# Side-chain changes in an antibody Fv against a J domain-containing protein

The starting design is an antibody Fv set against a largely helical site on a J domain-containing protein from Pseudomonadota.

Target sequence: MRDPYEVLGVTPTAADEAIKTAYRKAARLYHPDKNPDPSAAARFRDIQAAYELLADPARRRDYDLLRQRNLIDDPLAEATSLWASYIEKVIS

Starting design: VH: QVQLQQSGSEMARPGASVKLPCKASGDSFSAGTFHWVKQRHGHGPEWIGNIYIVLEFVNYAEKFKNKVTLTVDRSSRTVYMHLSRLTSEDSAVYYCTRFSFLRSYMYWGQGTSLTVSS VL: DILMTQTPLSLPVSLGDQASISCRSSQNLLYSDGNNYLEWYLQRPGQSPKLLIYKASNRFSGVPDRFSGSGSGTDFTLKISRVEAEDLGIYYCFQALHDPITFGGGTKLEIK

The predicted pose of the binder on its target:
Amino acid sequence: MRDPYEVLGVTPTAADEAIKTAYRKAARLYHPDKNPDPSAAARFRDIQAAYELLADPARRRDYDLLRQRNLIDDPLAEATSLWASYIEKVIS
Amino acid sequence: QVQLQQSGSEMARPGASVKLPCKASGDSFSAGTFHWVKQRHGHGPEWIGNIYIVLEFVNYAEKFKNKVTLTVDRSSRTVYMHLSRLTSEDSAVYYCTRFSFLRSYMYWGQGTSLTVSS
Amino acid sequence: DILMTQTPLSLPVSLGDQASISCRSSQNLLYSDGNNYLEWYLQRPGQSPKLLIYKASNRFSGVPDRFSGSGSGTDFTLKISRVEAEDLGIYYCFQALHDPITFGGGTKLEIK
């Protein structure tokens, strides 16, 4: 799973209401009933998961701490697997 | 940890209506996608419908469209299933469930046992 | 709607036996993310369904390692390596990839 902030198209400092607004816009755009693109269903599921993580204040706080430590401890670290590991820690 | 609190038992007379609550905790309510499932004694489970809280999408199985209405009270973090014009065929256990797109599985309430009898 | 077909409908066993339950879906459950969105549940008498396996092969937290799930696409299997008394009940497979979510007809695991 990609960085949930990137998935929703918001900055990591976005307010809760901006995250909710971005979620609504993205979910409506990629809703499989209205979007015939075969990839829309995958995007819709990613958008749902991203909001599920960021809409929970405790999960968001824990994710942000791991995200900040990565940028400080290993600024060259890249790849989707890094974000996936942070997400797994937050939901475990 | 997601928890879905349902009433344990409900009794009603034929022709009446009932409102079954499902109170959610443990995750953001606004991000929730909630499903309701009917299970009559001795039968397999049967999907009734779902509701996406923030998106306000509500879907019903055709069999239940004229029987069931799903509503939400955001302030109490509660989803309600309204059943109307009750008959003995509505006697069943009704499960509230929440699908987590993040975890990729369903959480289940303990179920409400509804008995419809004279 | 996606039809979920379980076999057998009844599976009599002795304690300590291996058990195997099959589930077949009418449509492909392999999603574009590489995961099969198929779940296995155990329902003991008078209880709500309890999650055993999700994404076809992942054991849920606290589920003993004698439970294993396998398969991909349309054909899935739940195996119990050594049946214990607490494993008795009705097993359901379940798909949540497509609306409406649908269940298999159930497999009753019972003592011979």
């Amino acid at each position: 799973m990609r960085d949930p902030y990137e998935v929703l198209g918001v900055t990591p400092t976005a307010a809760d209401e901006a995250i909710k607004t971005a979620y609504r816009k993205a979910a409506r755009l990629y809703h499989p009933d209205k979007n015939p693109d075969p990839s829309a269903a995958a995007r819709f599921r990613d958008i749902q998961a991203a909001y599920e993580l960021l809409a929970d204040p405790a999960r968001r706080r824990d994710y942000d701490l791991l995200r900040q430590r990565n940028l400080i401890d290993d600024p060259l670290a890249e790849a989707t697997s890094l974000w996936a590991s942070y997400i797994e820690k937050v939901i475990s | 940890q997601v928890q879905l609190q349902q009433s344990g038992s409900e009794m009603a007379r034929p022709g009446a209506s009932v409102k079954l609550p499902c109170k959610a905790s443990g995750d953001s309510f606004s991000a929730g996608t909630f499903h309701w499932v009917k299970q009559r004694h001795g039968h397999g489970p049967e999907w009734i419908g779902n509701i996406y809280i923030v998106l306000e999408f509500v879907n019903y199985a055709e069999k239940f469209k004229n029987k069931v209405t799903l509503t939400v009270d955001r302030s109490s973090r509660t989803v309600y299933m309204h059943l109307s014009r009750l008959t003995s065929e509505d006697s069943a256990v009704y499960y509230c469930t929440r699908f987590s797109f993040l975890r990729s599985y369903m959480y289940w309430g303990q179920g409400t046992s509804l008995t419809v009898s004279s | 709607d996606i039809l979920m077909t379980q076999t057998p409908l009844s599976l009599p066993v002795s304690l300590g036996d291996q058990a195997s339950i099959s589930c077949r879906s009418s449509q492909n459950l392999l999603y574009s993310d590489g995961n099969n969105y198929l779940e296995w549940y155990l329902q003991r008498p008078g209880q709500s369904p309890k999650l055993l396996i999700y994404k076809a092969s992942n054991r849920f937290s606290g589920v003993p390692d004698r439970f294993s799930g396998s398969g991909s696409g349309t054909d899935f299997t739940l195996k119990i390596s050594r049946v214990e008394a607490e494993d008795l009940g009705i097993y359901y497979c379940f798909q949540a990839l497509h609306d409406p979510i649908t269940f298999g007809g159930g497999t009753k695991l019972e003592i011979k």

Numbering runs sequentially along each chain. Binder residues are marked heavy or light, and unmarked residues belong to the target. All structures and changes in binding are computed predictions, with no measurement to confirm them.

The heavy chain makes most of the contact. CDR-H2 lies against Y23, R24, A27, H31 and F44, while CDR-H3 runs along R45, Q48, A49 and E52 and reaches I91. In CDR-H1, heavy D27 forms a salt bridge with R59. The light chain meets the target around R45. This is the first working design.

## Heavy F101L

Heavy F101 in CDR-H3 rests against R45, Q48 and A49, and its backbone hydrogen-bonds to E52. Binding-wise, the F101L variant is predicted to be impaired. Leucine keeps only the R45 contact, which suggests that a broad, flat ring is needed to span this stretch of helix.

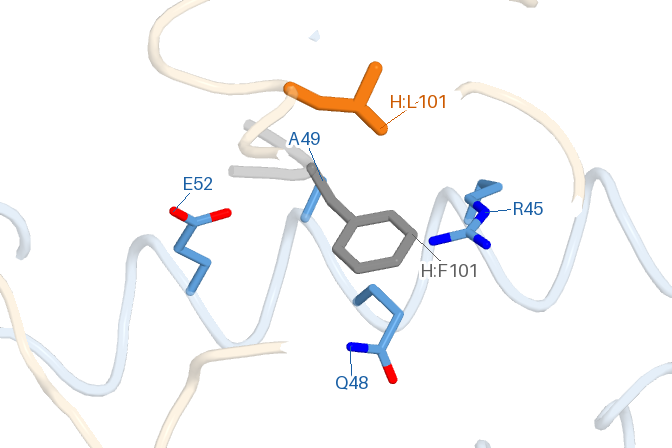
Heavy F101L beside R45, Q48, A49 and E52, with the old side chain gray, the new one orange and target residues blue. These views use one predicted model apiece and draw its polar contacts as dashes; the text follows the consensus of the predictions, so the two can differ.

## Heavy L55I

Heavy L55 in CDR-H2 nestles among Y23, R24, A27 and F44. When L55I is modeled, the complex is destabilized. Isoleucine touches R24, A27 and R28 but loses both aromatic partners, and new contacts elsewhere, with K34 and M1, do not compensate. Branching nearer the backbone probably fits this hollow less well.

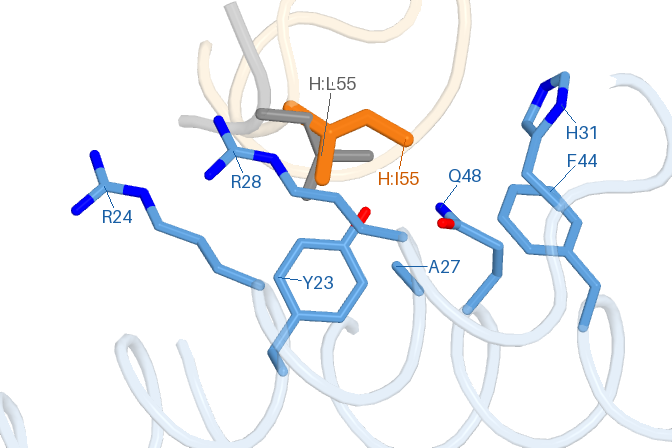
Heavy L55I among Y23, R24, A27, R28 and F44.

## Heavy F99Q

Heavy F99 in CDR-H3 only grazes R45. Where F99Q is made, predicted affinity falls sharply, and the variant has no dependable placement on the target. So slight a contact does not explain the loss. The ring may instead support the shape of the loop.

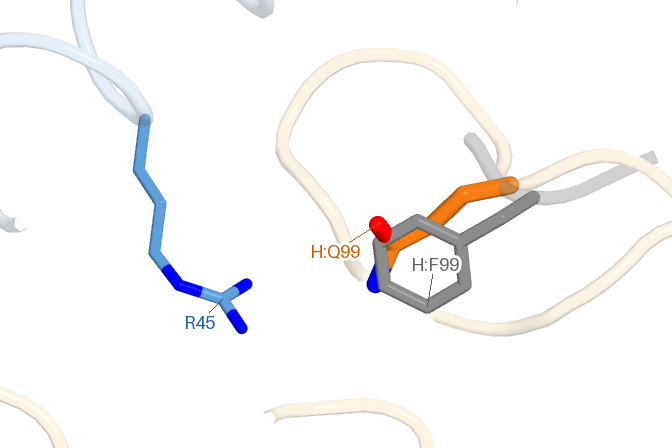
Heavy F99Q near R45, with the variant overlaid on the earlier design's pose.

## Heavy Y52G

Heavy Y52 in CDR-H2 leans on F44 and Q48. The computed verdict on Y52G is strongly detrimental, and the binding position becomes uncertain. Glycine removes the whole side chain, likely leaving a gap over F44 and loosening the loop.

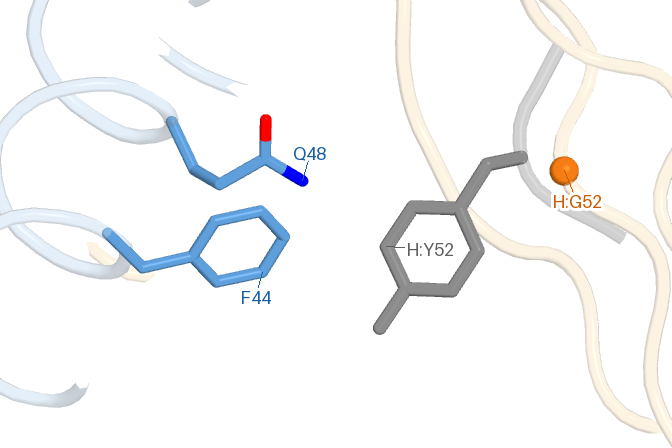
Heavy Y52G near F44 and Q48, superposed on the earlier design's pose.

## Heavy R103I

Heavy R103 in CDR-H3 touches I91 and hydrogen-bonds to its backbone, but also sits near the positively charged R59. In a word, the prediction for R103I is neutral. Isoleucine contacts I87 instead, so relief from repulsion and a new nonpolar contact may offset the lost I91 interactions. The working design keeps arginine.

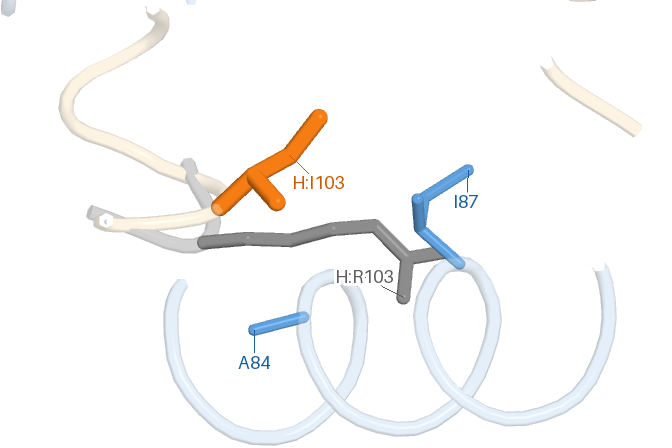
Heavy R103I near A84 and I87, with the old binder overlaid on the new pose.

## Heavy S100G

Heavy S100 in CDR-H3 hydrogen-bonds to E52. By the model's reckoning, S100G is a weaker binder than the working design, and its placement is unreliable. Serine's compact fit, with a hydroxyl held against the carboxylate, probably helps seat the loop.

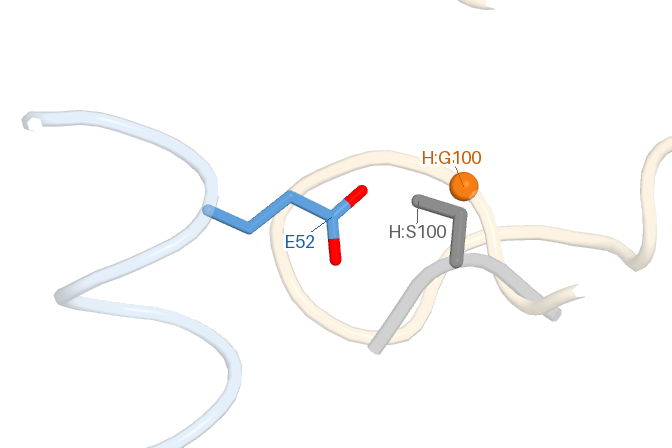
Heavy S100G near E52, shown in the earlier design's pose.

## Heavy F57Y

Heavy F57 in CDR-H2 lies against H31. Binding-wise, the F57Y variant is predicted to be essentially unchanged. Tyrosine keeps the same contact, and its hydroxyl apparently finds no partner here. The change is not adopted at this point.

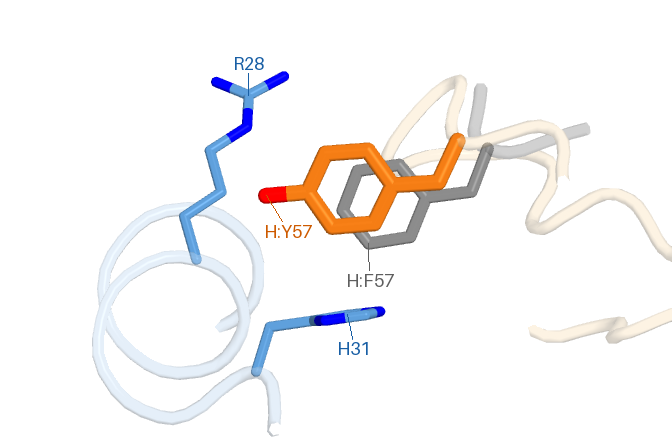
Heavy F57Y beside R28 and H31.

## Heavy Y52S

This variant puts serine in place of heavy Y52, the ring against F44 and Q48. When Y52S is modeled, the complex is severely destabilized and has no well-defined arrangement. Serine offers a hydroxyl yet fares as poorly as glycine, which points to the ring's bulk as the useful feature.

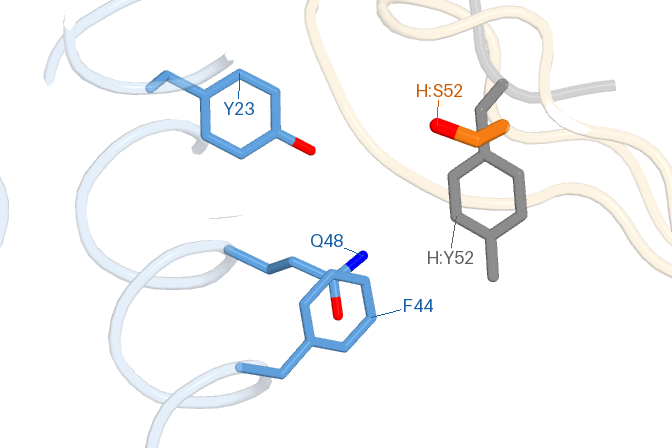
Heavy Y52S near Y23, F44 and Q48.

## Heavy F57Y/F101Y

Two phenylalanines gain hydroxyls: heavy F57, against H31, and heavy F101, across R45, Q48 and A49. Where F57Y/F101Y is made, predicted affinity climbs, and this becomes the working design.

Heavy Y101 keeps its contacts and the backbone bond to E52, while heavy Y57 adds R28. Nearby, heavy T33 gains a hydrogen bond to Q48 and heavy L102 reaches A49. Since F57Y alone is neutral, the gain likely comes from F101Y or from the pairing, perhaps through closer seating along the helix.

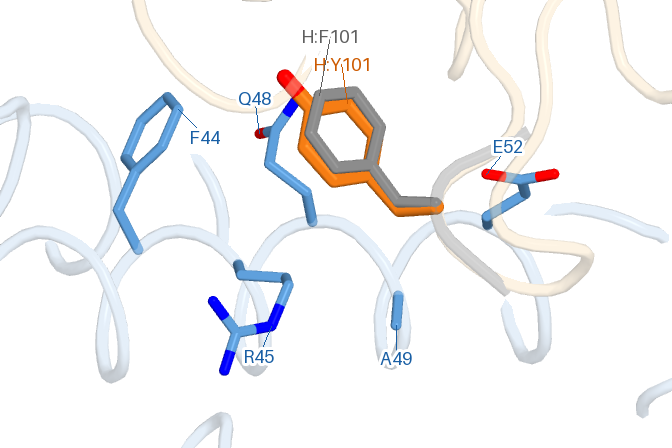
Heavy F101Y beside F44, R45, Q48, A49 and E52.

## Heavy A31D/L102N

Heavy A31 in CDR-H1 touches Y51 and E52. Heavy L102 in CDR-H3 sits among A49, E52, L53, R59 and I91, with a backbone bond to E52. The computed verdict on A31D/L102N is heavily detrimental, with no trustworthy docking position. Aspartate could repel E52, and asparagine puts a polar amide in a partly hydrophobic patch. Either or both could be responsible.

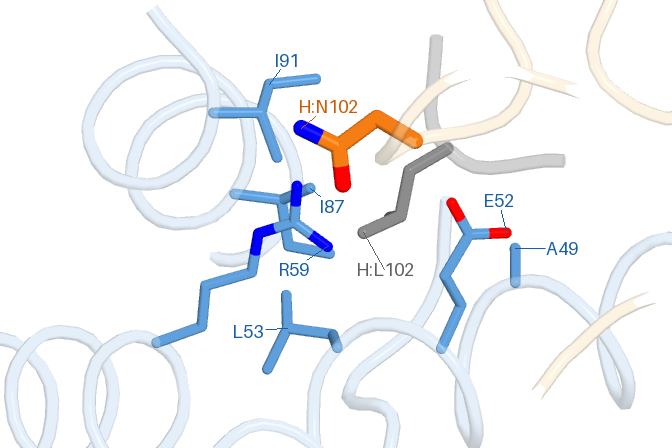
Heavy L102N among A49, E52, L53, R59, I87 and I91, overlaid on the earlier design's pose.

## Light A96T

Light A96 in CDR-L3 has no consistent contact with the target. Summed up in a word, the prediction for A96T is better, and the change joins the working design. Light T96 hydrogen-bonds to R45 through its backbone, so threonine may help indirectly by positioning the loop.

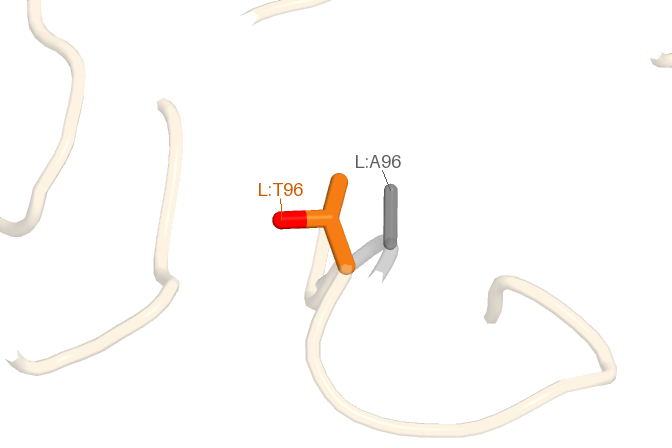
Heavy-chain and target context aside, this close-up shows light A96T, with no target residue near enough to be drawn.

## Light S32K

Light S32 in CDR-L1 just brushes A42. By the model's reckoning, S32K binds more weakly than the working design. Lysine makes fuller contact with A42 and light L97 meets R45, while heavy V54 loses Y51. These shifts do not clearly explain the result, though added positive charge may be unwelcome near R43 and R45.

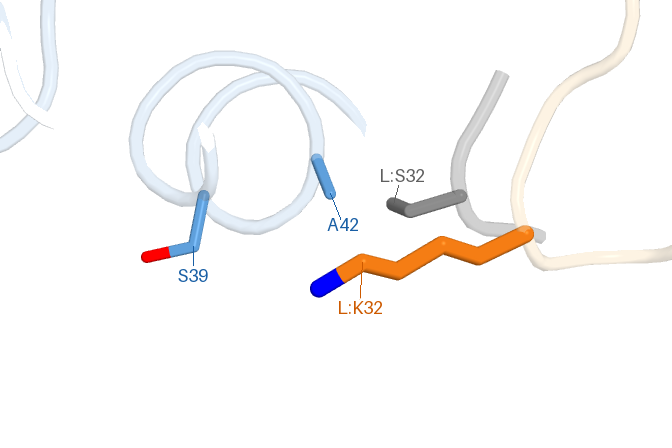
Light S32K beside S39 and A42.

## Heavy V54A

Heavy V54 in CDR-H2 contacts K20, Y23, R24 and Y51. Binding-wise, the V54A variant is predicted to be improved, and it becomes the working design. Alanine gives up K20 but keeps Y23 and Y51, and its backbone now hydrogen-bonds to R24. Heavy Y57 also gains a hydrogen bond to D33. The smaller side chain probably lets the loop settle closer.

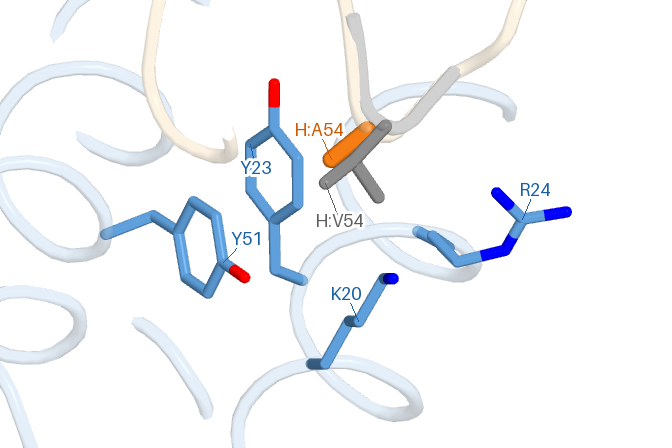
Heavy V54A among K20, Y23, R24 and Y51.

## Heavy Y101D

Heavy Y101 covers R45, Q48 and A49, with its backbone bonded to E52. When Y101D is modeled, the complex is greatly destabilized and its geometry is uncertain. As with leucine, losing the ring is the likely problem, and a carboxylate near E52 may add repulsion.

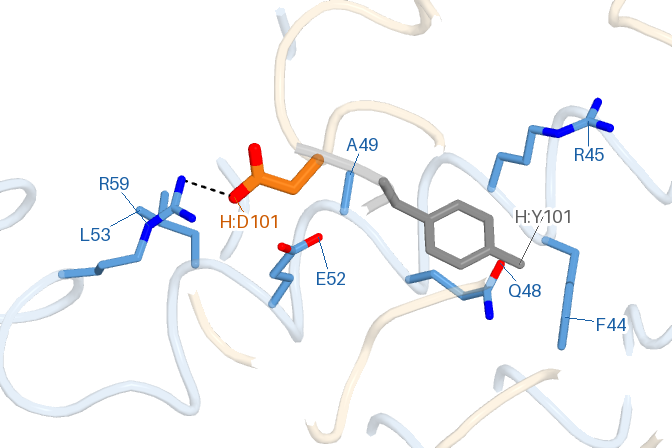
Heavy Y101D near R45, Q48, A49 and E52.

## Heavy S100T / light T96I

Heavy S100 hydrogen-bonds to E52, and the backbone of light T96 to R45. Where S100T/T96I is made, predicted affinity drops steeply, and the Fv finds no reliable position. Each change adds bulk: a methyl could crowd the E52 contact, while isoleucine could disturb CDR-L3. Their effects cannot be separated.

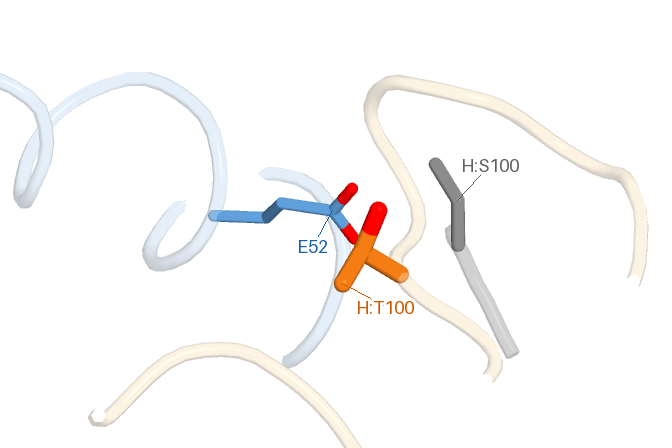
Heavy S100T near E52, superposed on the earlier design's pose.

## Heavy T33H/S100T

Heavy T33 in CDR-H1 hydrogen-bonds to Q48, as heavy S100 does to E52. The computed verdict on T33H/S100T is markedly detrimental, again without a credible binding position. Its presence in both pairs makes S100T a suspect, but it is never tested alone, and histidine may itself be too large beside Q48.

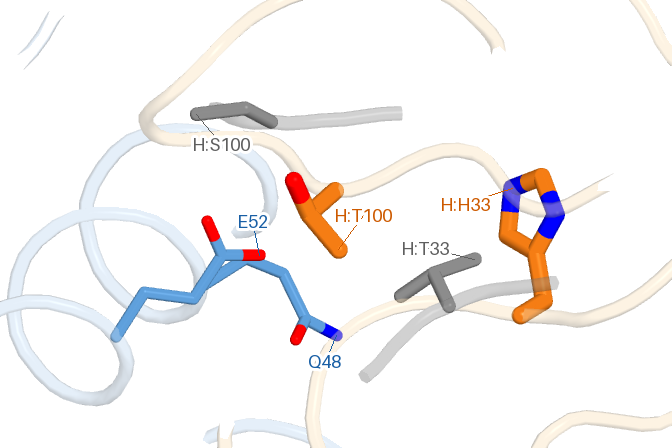
Heavy T33H/S100T near Q48 and E52.

## The final design

The best design carries heavy V54A/F57Y/F101Y and light A96T. It is predicted to bind far better than the start, with a confidently modeled interface.

Final design: VH: QVQLQQSGSEMARPGASVKLPCKASGDSFSAGTFHWVKQRHGHGPEWIGNIYIALEYVNYAEKFKNKVTLTVDRSSRTVYMHLSRLTSEDSAVYYCTRFSYLRSYMYWGQGTSLTVSS VL: DILMTQTPLSLPVSLGDQASISCRSSQNLLYSDGNNYLEWYLQRPGQSPKLLIYKASNRFSGVPDRFSGSGSGTDFTLKISRVEAEDLGIYYCFQTLHDPITFGGGTKLEIK

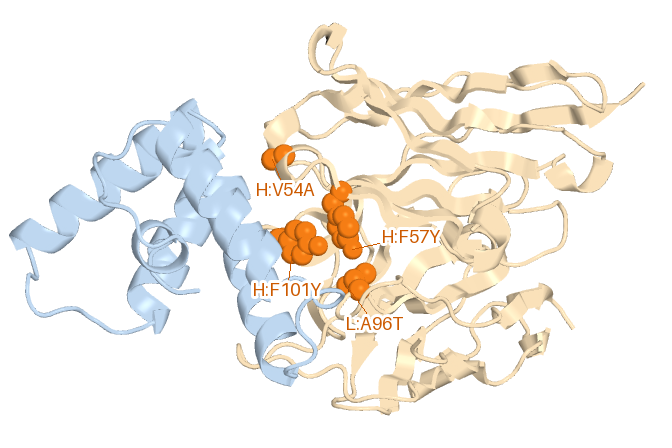
The final complex, with the target pale blue, the binder pale orange and side chains that differ from the start as orange spheres.

## What this target wants

The predictions place the core of the interface on the helix bearing F44, R45, Q48, A49 and E52. They favor aromatic rings at heavy 52, 99 and 101, with tyrosine at 101 in the best design. They also favor serine at heavy 100 to hydrogen-bond with E52, and threonine at light 96, whose backbone engages R45.

Against the helix bearing Y23 and R24, the modeled preference is for a small alanine at heavy 54 and leucine at heavy 55. Tyrosine at heavy 57 is neutral alone but reaches D33 in the final design. Heavy 103 accepts arginine or isoleucine. Heavy A31, T33 and L102 are sensible to keep, although the evidence comes only from paired changes.

The predictions argue against removing the central rings, putting glycine at heavy 100, isoleucine at heavy 55 or lysine at light 32, and probably against placing acidic side chains near E52.